# Substitutions in a minibinder against a DUF192 domain-containing protein

The target is a DUF192 domain-containing protein from Heliomicrobium.

Target sequence: MLTPLYQLAIEPHGAAARLLLPVWVDLADSFWRRLRGLLDETVLPPDRGLLLTPCNQIHTVGMGFSIDALYLDGQGVIVDMDEALPPGRLGRRRSGAWSTLELAAGTASRLALQKGHRLRFTPA

Starting minibinder: DEDTFSSKDERYRRVILMLAEAVFRRVEENGGSSEDLEKVRKVMKKIKSGEPITESDGKILFSVI

Computed backbone of the complex, before any changes:
Amino acid sequence: MLTPLYQLAIEPHGAAARLLLPVWVDLADSFWRRLRGLLDETVLPPDRGLLLTPCNQIHTVGMGFSIDALYLDGQGVIVDMDEALPPGRLGRRRSGAWSTLELAAGTASRLALQKGHRLRFTPA
Amino acid sequence: DEDTFSSKDERYRRVILMLAEAVFRRVEENGGSSEDLEKVRKVMKKIKSGEPITESDGKILFSVI
Repeated sequence: MLTPLYQLAIEPHGAAARLLLPVWVDLADSFWRRLRGLLDETVLPPDRGLLLTPCNQIHTVGMGFSIDALYLDGQGVIVDMDEALPPGRLGRRRSGAWSTLELAAGTASRLALQKGHRLRFTPA
Repeated sequence: DEDTFSSKDERYRRVILMLAEAVFRRVEENGGSSEDLEKVRKVMKKIKSGEPITESDGKILFSVI
């Protein structure tokens, strides 16, 4: 991963203020970038992520490490999660998701991210 | 960066074949149609024959699950 495009933030109800999180996110917005995903990586650092868009279903086939997957609707709201998804898995479709954020396994718990939270991607 | 995949074809082709095999098993597990199974089988044959893999092939794989 080269220079990340975004810093992750969480937005409280009412959009009063964004809380910046210590996670830097790269974007996979083409078919080949989404399919490649994290296949070229041997590890995903706890401060790095990959946003796949559009994407409502992921896989870990060919990967060597576990991830957290956060499924986001078109407004950036977490509609579902897979925590510590092991390698070699074909994920299930989440019809309510527009994009998927891949994080190092355990990051969602460490940052207390949960269903219903609204995420934002602030230019880094 | 659309050519990145072609420069690493052997590994990515192997991973895509593994993915297609997982998709085939998922379709069988879900009681999917013989038409859907044949779509996946055609993609698998294409990968095994060394033909270029296209975006349409990937879309087919995710369309049946």

All structures and changes in binding described here are computed predictions, not laboratory measurements.

## 1. K8R, M18A, R26K and I53V

The binder's Lys8 has no lasting target contact, Met18 rests on target Val61, and Ile53 on target Trp32. Binder Arg26 lies against target Leu90 and hydrogen bonds to the backbone of Leu90 and Gly91.

The interaction between the target and this variant is predicted to suffer. Arg8 stays free and Val53 still meets the tryptophan, but Ala18 hardly reaches the valine, and Lys26 keeps its packing without the hydrogen bonds. Either loss could be responsible. The starting design stands.

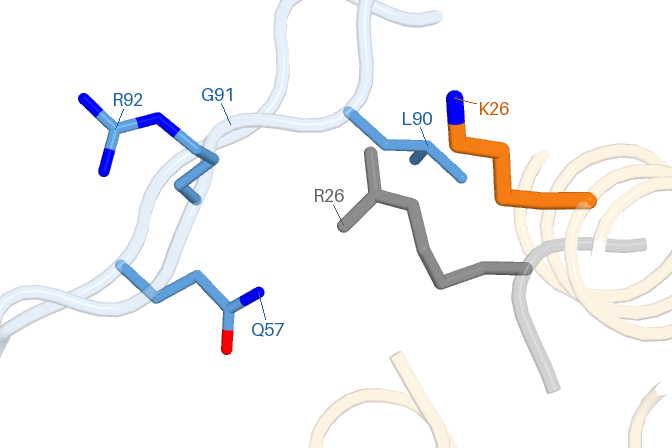
R26K beside target Leu90, Gly91 and Arg92, with the old side chain in gray, the new one in orange and target residues in blue. In every panel, a dashed line is a polar contact in that particular model; some don't hold up in repeat predictions, and the text doesn't count them.

## 2. Y12L and A22P

In the binder's first helix, Tyr12 lies along target Arg36 and hydrogen bonds to target Asp40, while Ala22 touches target Leu90.

Predicted binding after these substitutions is greatly reduced, and no reliable complex emerges. Proline lacks an amide hydrogen and tends to break a helix, making A22P the likelier cause, although the pair is not separated. Neither is kept.

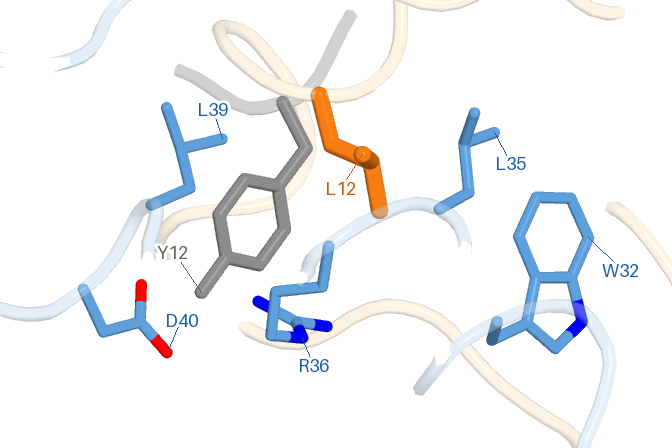
Y12L near target Arg36, Leu39 and Asp40.

## 3. R11K and R26I

Binder Arg11 forms a salt bridge with target Asp40, and both packs against target Leu39 and hydrogen bonds to its backbone. Binder Arg26 bonds to the backbone of the target's Leu90 loop.

Computed affinity turns out far lower, with the binder's placement uncertain. Lysine preserves the charge at position 11, whereas isoleucine cannot donate a side-chain hydrogen bond at 26. That may matter more, but the starting design is retained without either substitution being tested alone.

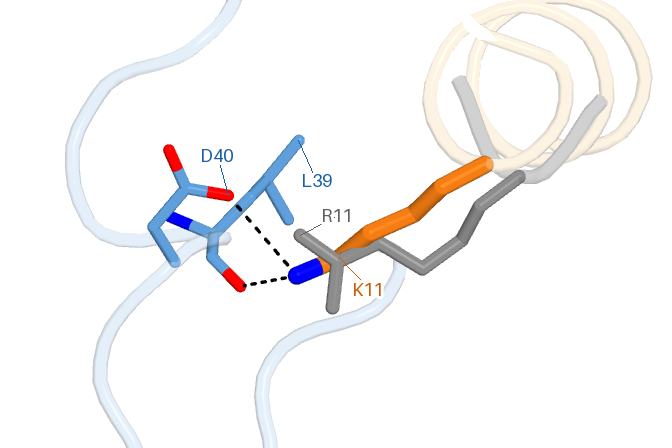
R11K beside target Leu39 and Asp40.

## 4. D1Y, A22V, V23L and I65V

The binder's Asp1 makes no persistent contact. Its Ala22 and Ile65 rest on target Leu90, which Val23 only grazes, and Ile65 also meets target Gln57.

One would expect this variant to bind much more weakly than the starting design, and it is set aside. No dependable pose is available to explain why. Reshaping several neighbors of the same target leucine at once may spoil their joint fit.

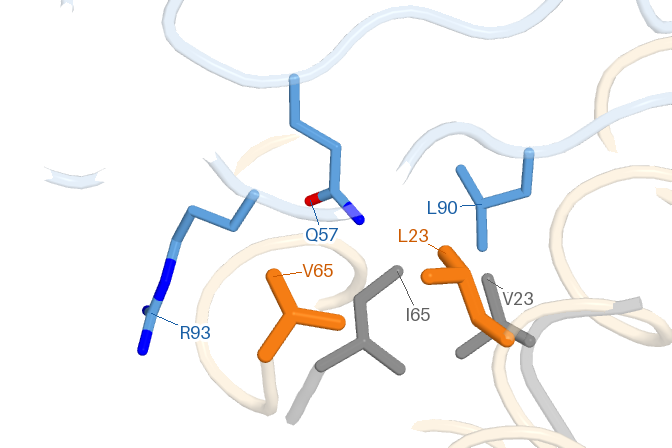
I65V and V23L around target Gln57, Leu90 and Arg93.

## 5. I65V

This time only the binder's C-terminal Ile65 changes, shortening the side chain that lies against target Gln57 and Leu90.

I65V is predicted to strengthen binding, and the variant becomes the best design so far. Val65 merely brushes target Gln57, Leu90 and Arg93, so added contact does not explain the gain; a smaller end residue may let its neighbors settle. The previous variant's setback evidently involved its other substitutions.

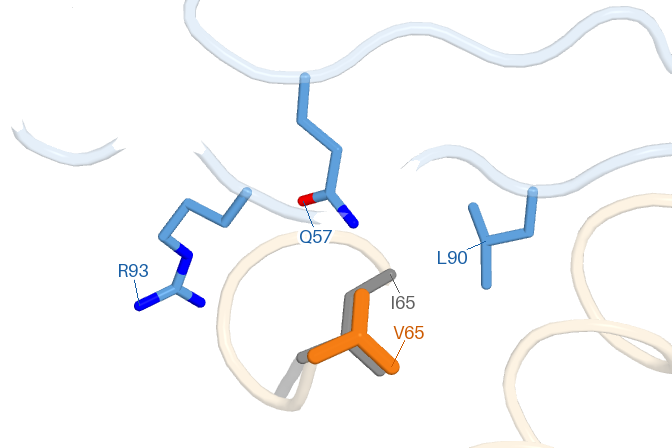
I65V among target Gln57, Leu90 and Arg93.

## 6. M18Q, R26V, F62Q and V64Q

Binder Met18 covers target Val61, and binder Arg26 packs and hydrogen bonds at target Leu90. In the third helix, Phe62 leans on target Gln57 and makes a backbone hydrogen bond to target Arg93, which Val64 touches lightly.

The modelled interaction suffers badly, leaving no trustworthy pose, and the variant is dropped. Three hydrophobic side chains turn polar while position 26 loses its hydrogen-bond donor, so the damage may well be shared.

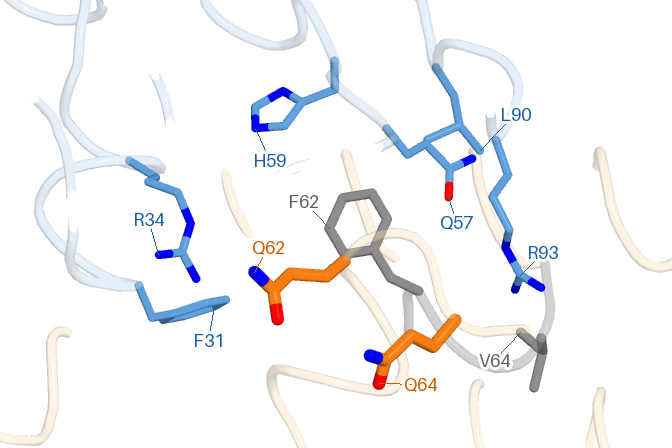
F62Q and V64Q near target Gln57, His59 and Arg93, with the variant laid onto the earlier design's pose.

## 7. T4I

Thr4, in the binder's N-terminal loop, has no regular partner on the target.

Predicted binding after T4I is essentially unchanged. Ile4 does reach target Trp32, but a hydrophobic contact from a presumably mobile loop may repay little more than the cost of holding it still. Threonine stays.

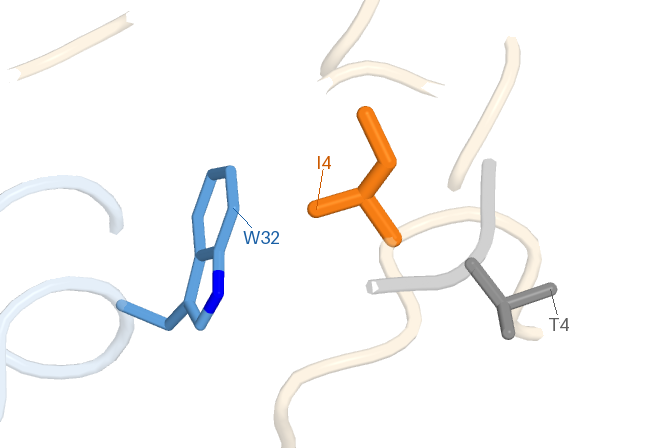
T4I beside target Trp32, with the old binder laid onto the new pose.

## 8. F62Y

A hydroxyl is added to binder Phe62, whose ring sits against target Gln57 and whose backbone bonds to target Arg93.

Computed affinity following F62Y turns out lower, so phenylalanine stays. Tyr62 keeps the backbone bond but leaves the glutamine for target Phe31, Arg34 and His59, hydrogen bonding to the histidine. The hydroxyl may pull the ring from a better seat, or lose more in shed water than its new bond returns.

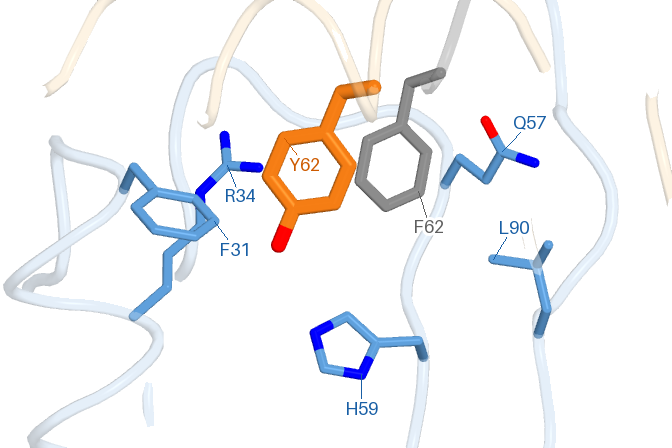
F62Y among target Phe31, Arg34, Gln57 and His59.

## 9. F5L, R11H, A22I and I47L

In the best design so far, binder Phe5 has no stable target contact, nor does Ile47 in the second helix. Binder Arg11 pairs with target Asp40, and Ala22 scarcely reaches target Leu90.

One would expect this variant to bind more tightly, and all four substitutions are carried forward. Leu5 settles on target Trp32 and Ile22 on target Leu90, while Leu47 remains off the interface. Binder Leu19 gains packing on target Val61 and Leu90, and binder Asp3 a backbone hydrogen bond to the tryptophan. His11 gives up the salt bridge and just skims target Leu39. Better hydrophobic coverage plausibly outweighs that loss, though no single substitution can take the credit.

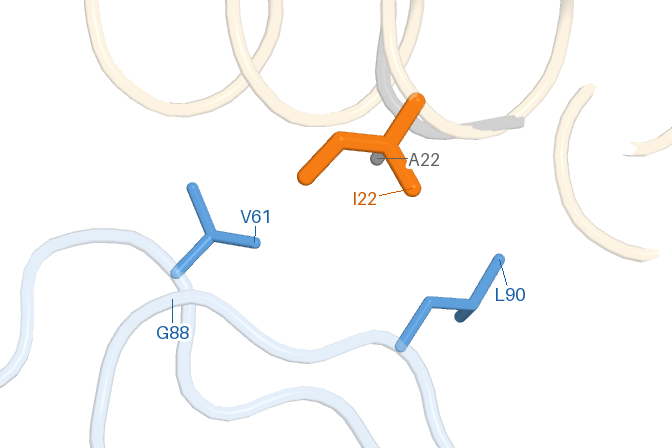
A22I near target Val61, Gly88 and Leu90.

## 10. Y12L and E55K

Binder Tyr12 spreads across target Arg36, Leu39 and Asp40, hydrogen bonding to the last. Glu55, in the binder's third helix, lies against target Phe31.

Together these substitutions are predicted to strengthen binding, giving a new best design so far. Leu12 retains only the arginine contact, but binder Asp9 now forms a salt bridge with that arginine, perhaps because the smaller neighbor leaves room. Lys55 spans target Phe31 and Trp32, whose rings suit a long, positively charged side chain. Either substitution could drive the gain, and leucine's acceptance here adds to the suspicion of proline in variant 2.

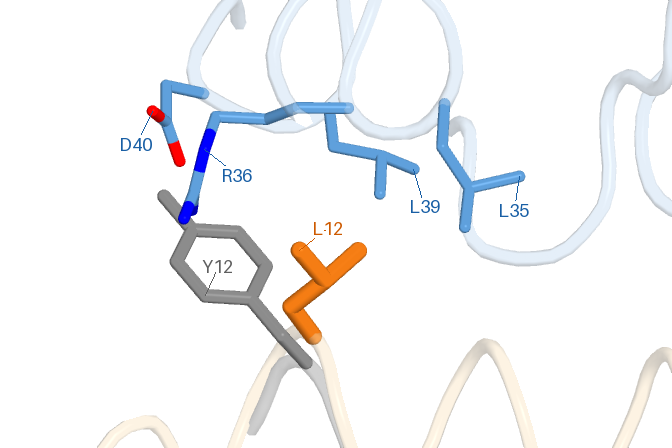
Y12L beside target Leu35, Arg36, Leu39 and Asp40.

## 11. D1Y, L19I, K55P and V65K

Binder Asp1 now touches target Ser30, Leu19 sits on target His59 and Leu90, and Lys55 on target Phe31 and Trp32. Binder Val65 loosely borders target Gln57, Leu90 and Arg93.

The predicted interaction suffers severely, and the variant is discarded. Tyr1 and Lys65 lose touch with the target, and binder Glu2 loses a backbone hydrogen bond to the tryptophan. Yet Ile19 and Pro55 keep their predecessors' partners, and new contacts form elsewhere, so the contacts account poorly for so large a drop.

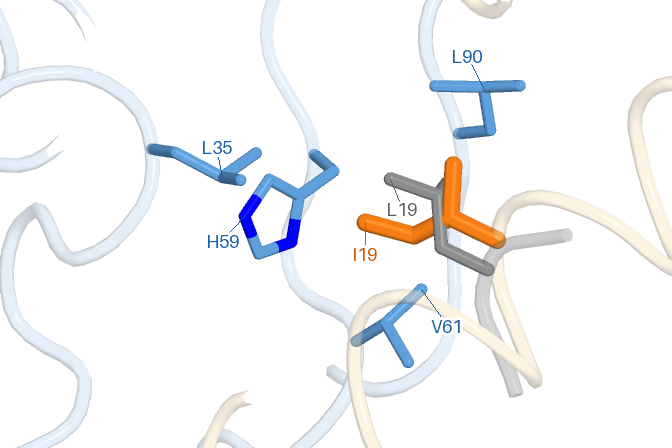
L19I among target Leu35, His59, Val61 and Leu90.

## 12. L12E and K59Y

Binder Leu12 rests against target Arg36, and binder Lys59 against target Phe31.

Modelled binding after these substitutions is sharply reduced, and neither is adopted. Glu12 forms a salt bridge with the arginine, but sits near the like charge of target Asp40, and binder Asp9 loses its own bridge. Tyr59 keeps the phenylalanine contact and adds a hydrogen bond to target Arg34. Crowding of negative charges is a plausible cause, though the tyrosine may contribute.

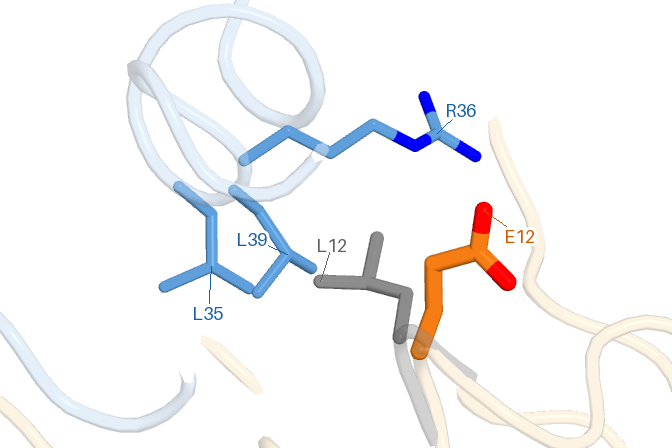
L12E near target Leu35, Arg36 and Leu39.

## 13. H11N and F62N

Binder His11 makes only glancing contact with target Leu39 and Asp40. Binder Phe62 now packs against target Leu35 and Gln57, besides its backbone bond to target Arg93.

Computed affinity turns out far lower, so the best design so far stands. Asn11 drifts out of contact, and Asn62 keeps only the backbone bond. Since the histidine did so little, losing the phenyl ring's packing is the more probable explanation.

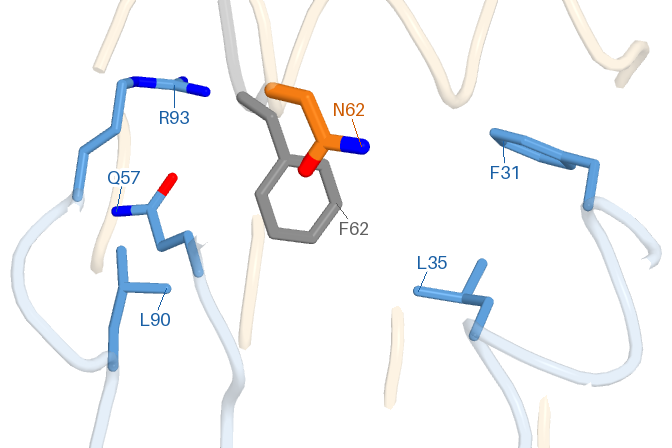
F62N among target Phe31, Leu35, Gln57 and Arg93.

## 14. L12I and T54V

Binder Leu12 lies on target Arg36, while Thr54, just before the binder's third helix, grazes target Trp32.

One would expect this variant to bind far more weakly, and it is not kept. Ile12 adds contact with target Leu39 and Val54 remains peripheral, but binder Asp9 loses its salt bridge and binder Lys55 slips off the tryptophan. Isoleucine's branch near the backbone may disturb the arginine, or valine may remove a threonine hydroxyl that caps the helix.

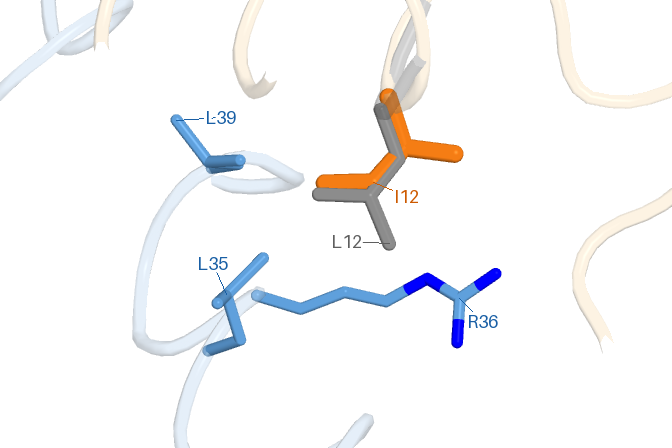
L12I beside target Leu35, Arg36 and Leu39.

## 15. D1E, T54D, K55R and S63N

Binder Asp1 touches target Ser30, and Lys55 covers target Phe31 and Trp32. Binder Thr54 and Ser63 lie at the fringes of target Trp32 and Arg93, respectively.

These substitutions are predicted to weaken binding and are left behind. Glu1 extends to the target's Phe31 and Trp32, hydrogen bonding to their backbone, while the other three positions keep the same partners. The contacts offer no clear reason for the decline.

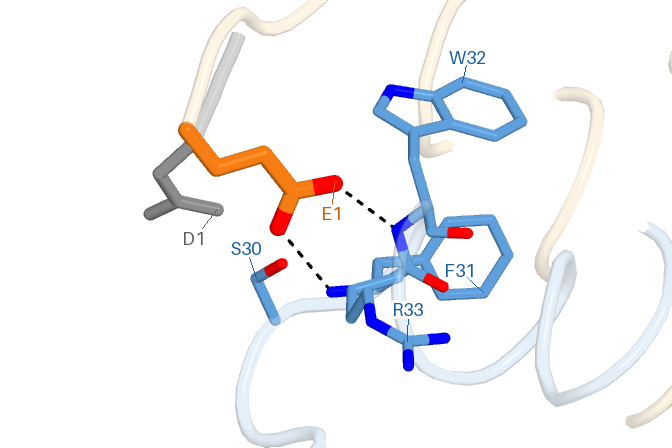
D1E near target Ser30, Phe31, Trp32 and Arg33.

## 16. L5T and L19N

Binder Leu5 packs against target Trp32, and Leu19, midway along the first helix, against target His59 and Leu90.

The interaction is predicted to suffer greatly, with no convincing complex, and both leucines are retained. Each replacement is smaller and more polar, probably a poor match for these largely nonpolar surfaces. Asparagine also favors helices less than leucine does.

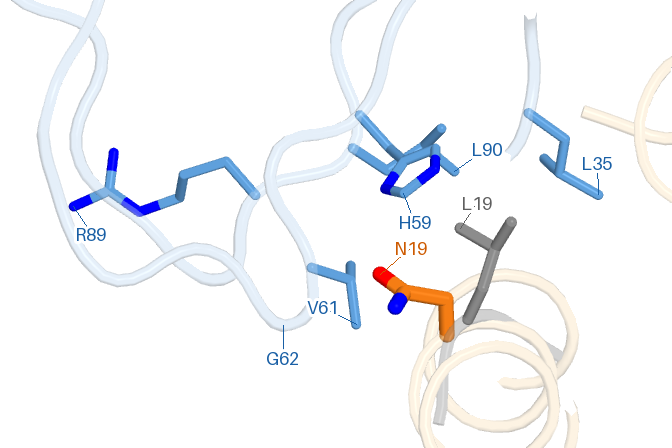
L19N near target His59, Val61 and Leu90, with the variant laid onto the earlier design's pose.

## 17. G58A

Gly58, in the binder's third helix, only just reaches target Phe31.

Predicted binding after G58A is about the same, and glycine stays. The added methyl group meets target Phe31 and Trp32, while binder Phe62 loses contact with target Gln57. The gain and loss may simply cancel.

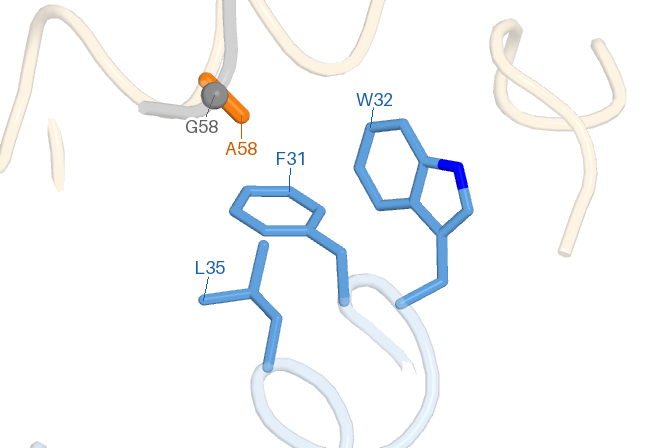
G58A beside target Phe31, Trp32 and Leu35.

## 18. D9R

This substitution reverses the charge of Asp9, the binder loop residue that forms a salt bridge with target Arg36.

Computed affinity following D9R turns out far lower, and the binder finds no well-defined position. Attraction presumably becomes repulsion between two arginines. As a lone substitution, this is the clearest evidence for keeping the aspartate, and it fits the declines in variants 12 and 14, which also lose the bridge.

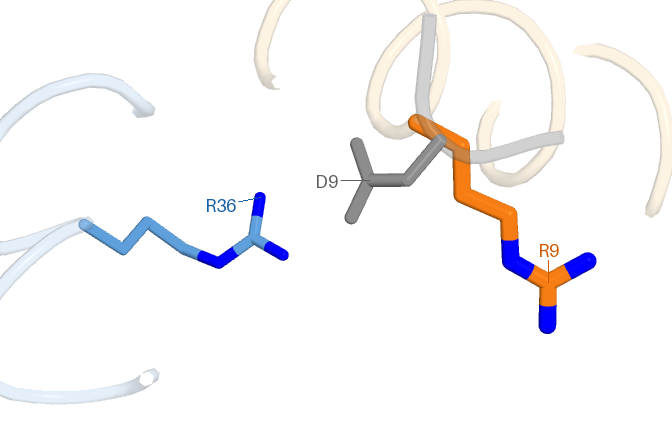
D9R next to target Arg36, with the variant laid onto the earlier design's pose.

## 19. R26Y

Binder Arg26 lies along target Leu90 and hydrogen bonds to its backbone.

One would expect the R26Y variant to bind more weakly than the best design so far, so arginine stays. Tyr26 makes no sustained contact, and binder Ile22 also comes off the leucine, although binder Val65 moves onto it. A rigid ring apparently cannot combine packing and backbone bonding as the flexible arginine does.

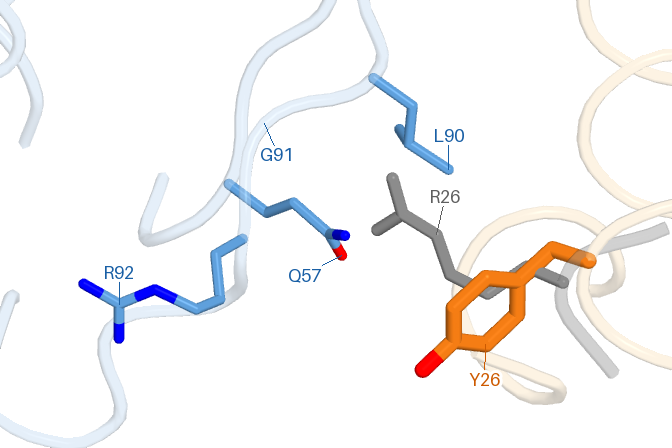
R26Y near target Gln57, Leu90, Gly91 and Arg92.

## What the target asks of a binder

The best design overall is variant 10, which carries F5L, R11H, Y12L, A22I, I47L, E55K and I65V and is predicted to bind far better than the starting design.

Final sequence: DEDTLSSKDEHLRRVILMLAEIVFRRVEENGGSSEDLEKVRKVMKKLKSGEPITKSDGKILFSVV

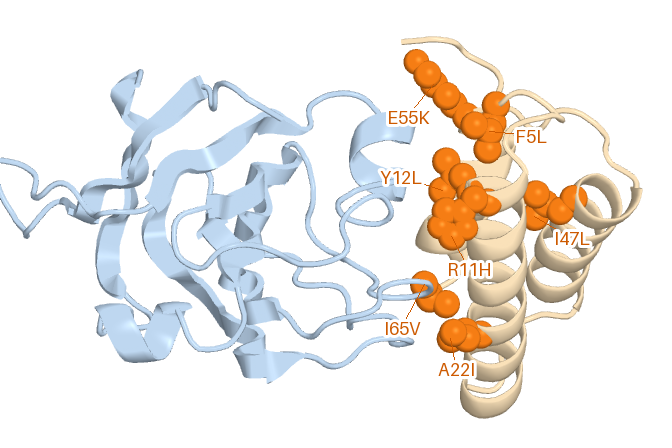
The final complex, with the target in pale blue, the binder in pale orange and side chains that differ from the start as orange spheres.

The predictions favor a hydrophobic face on the binder's first helix. Val15, Ile16, Met18, Leu19 and Ile22 together cover target Leu35, Leu39, His59, Val61 and Leu90. Target Phe31 and Trp32 are met by the binder's aliphatic Leu5 and Ile53 and its long Lys55 and Lys59. Many of these positions change only in groups, or not at all, so their individual worth is uncertain.

Single substitutions give firmer preferences: aspartate at binder position 9, facing target Arg36; arginine at 26, reaching the backbone of target Leu90; phenylalanine over tyrosine at 62; and valine over isoleucine at 65. Leucine at 12 is compatible with the Asp9 salt bridge, whereas variants with glutamate or isoleucine there lose it.

The predictions argue against positive charge at 9 and, less directly, against proline within the first helix and polar replacements at 19 or 62. Extra contacts at the margins, as at positions 4 and 58, bring no clear predicted benefit.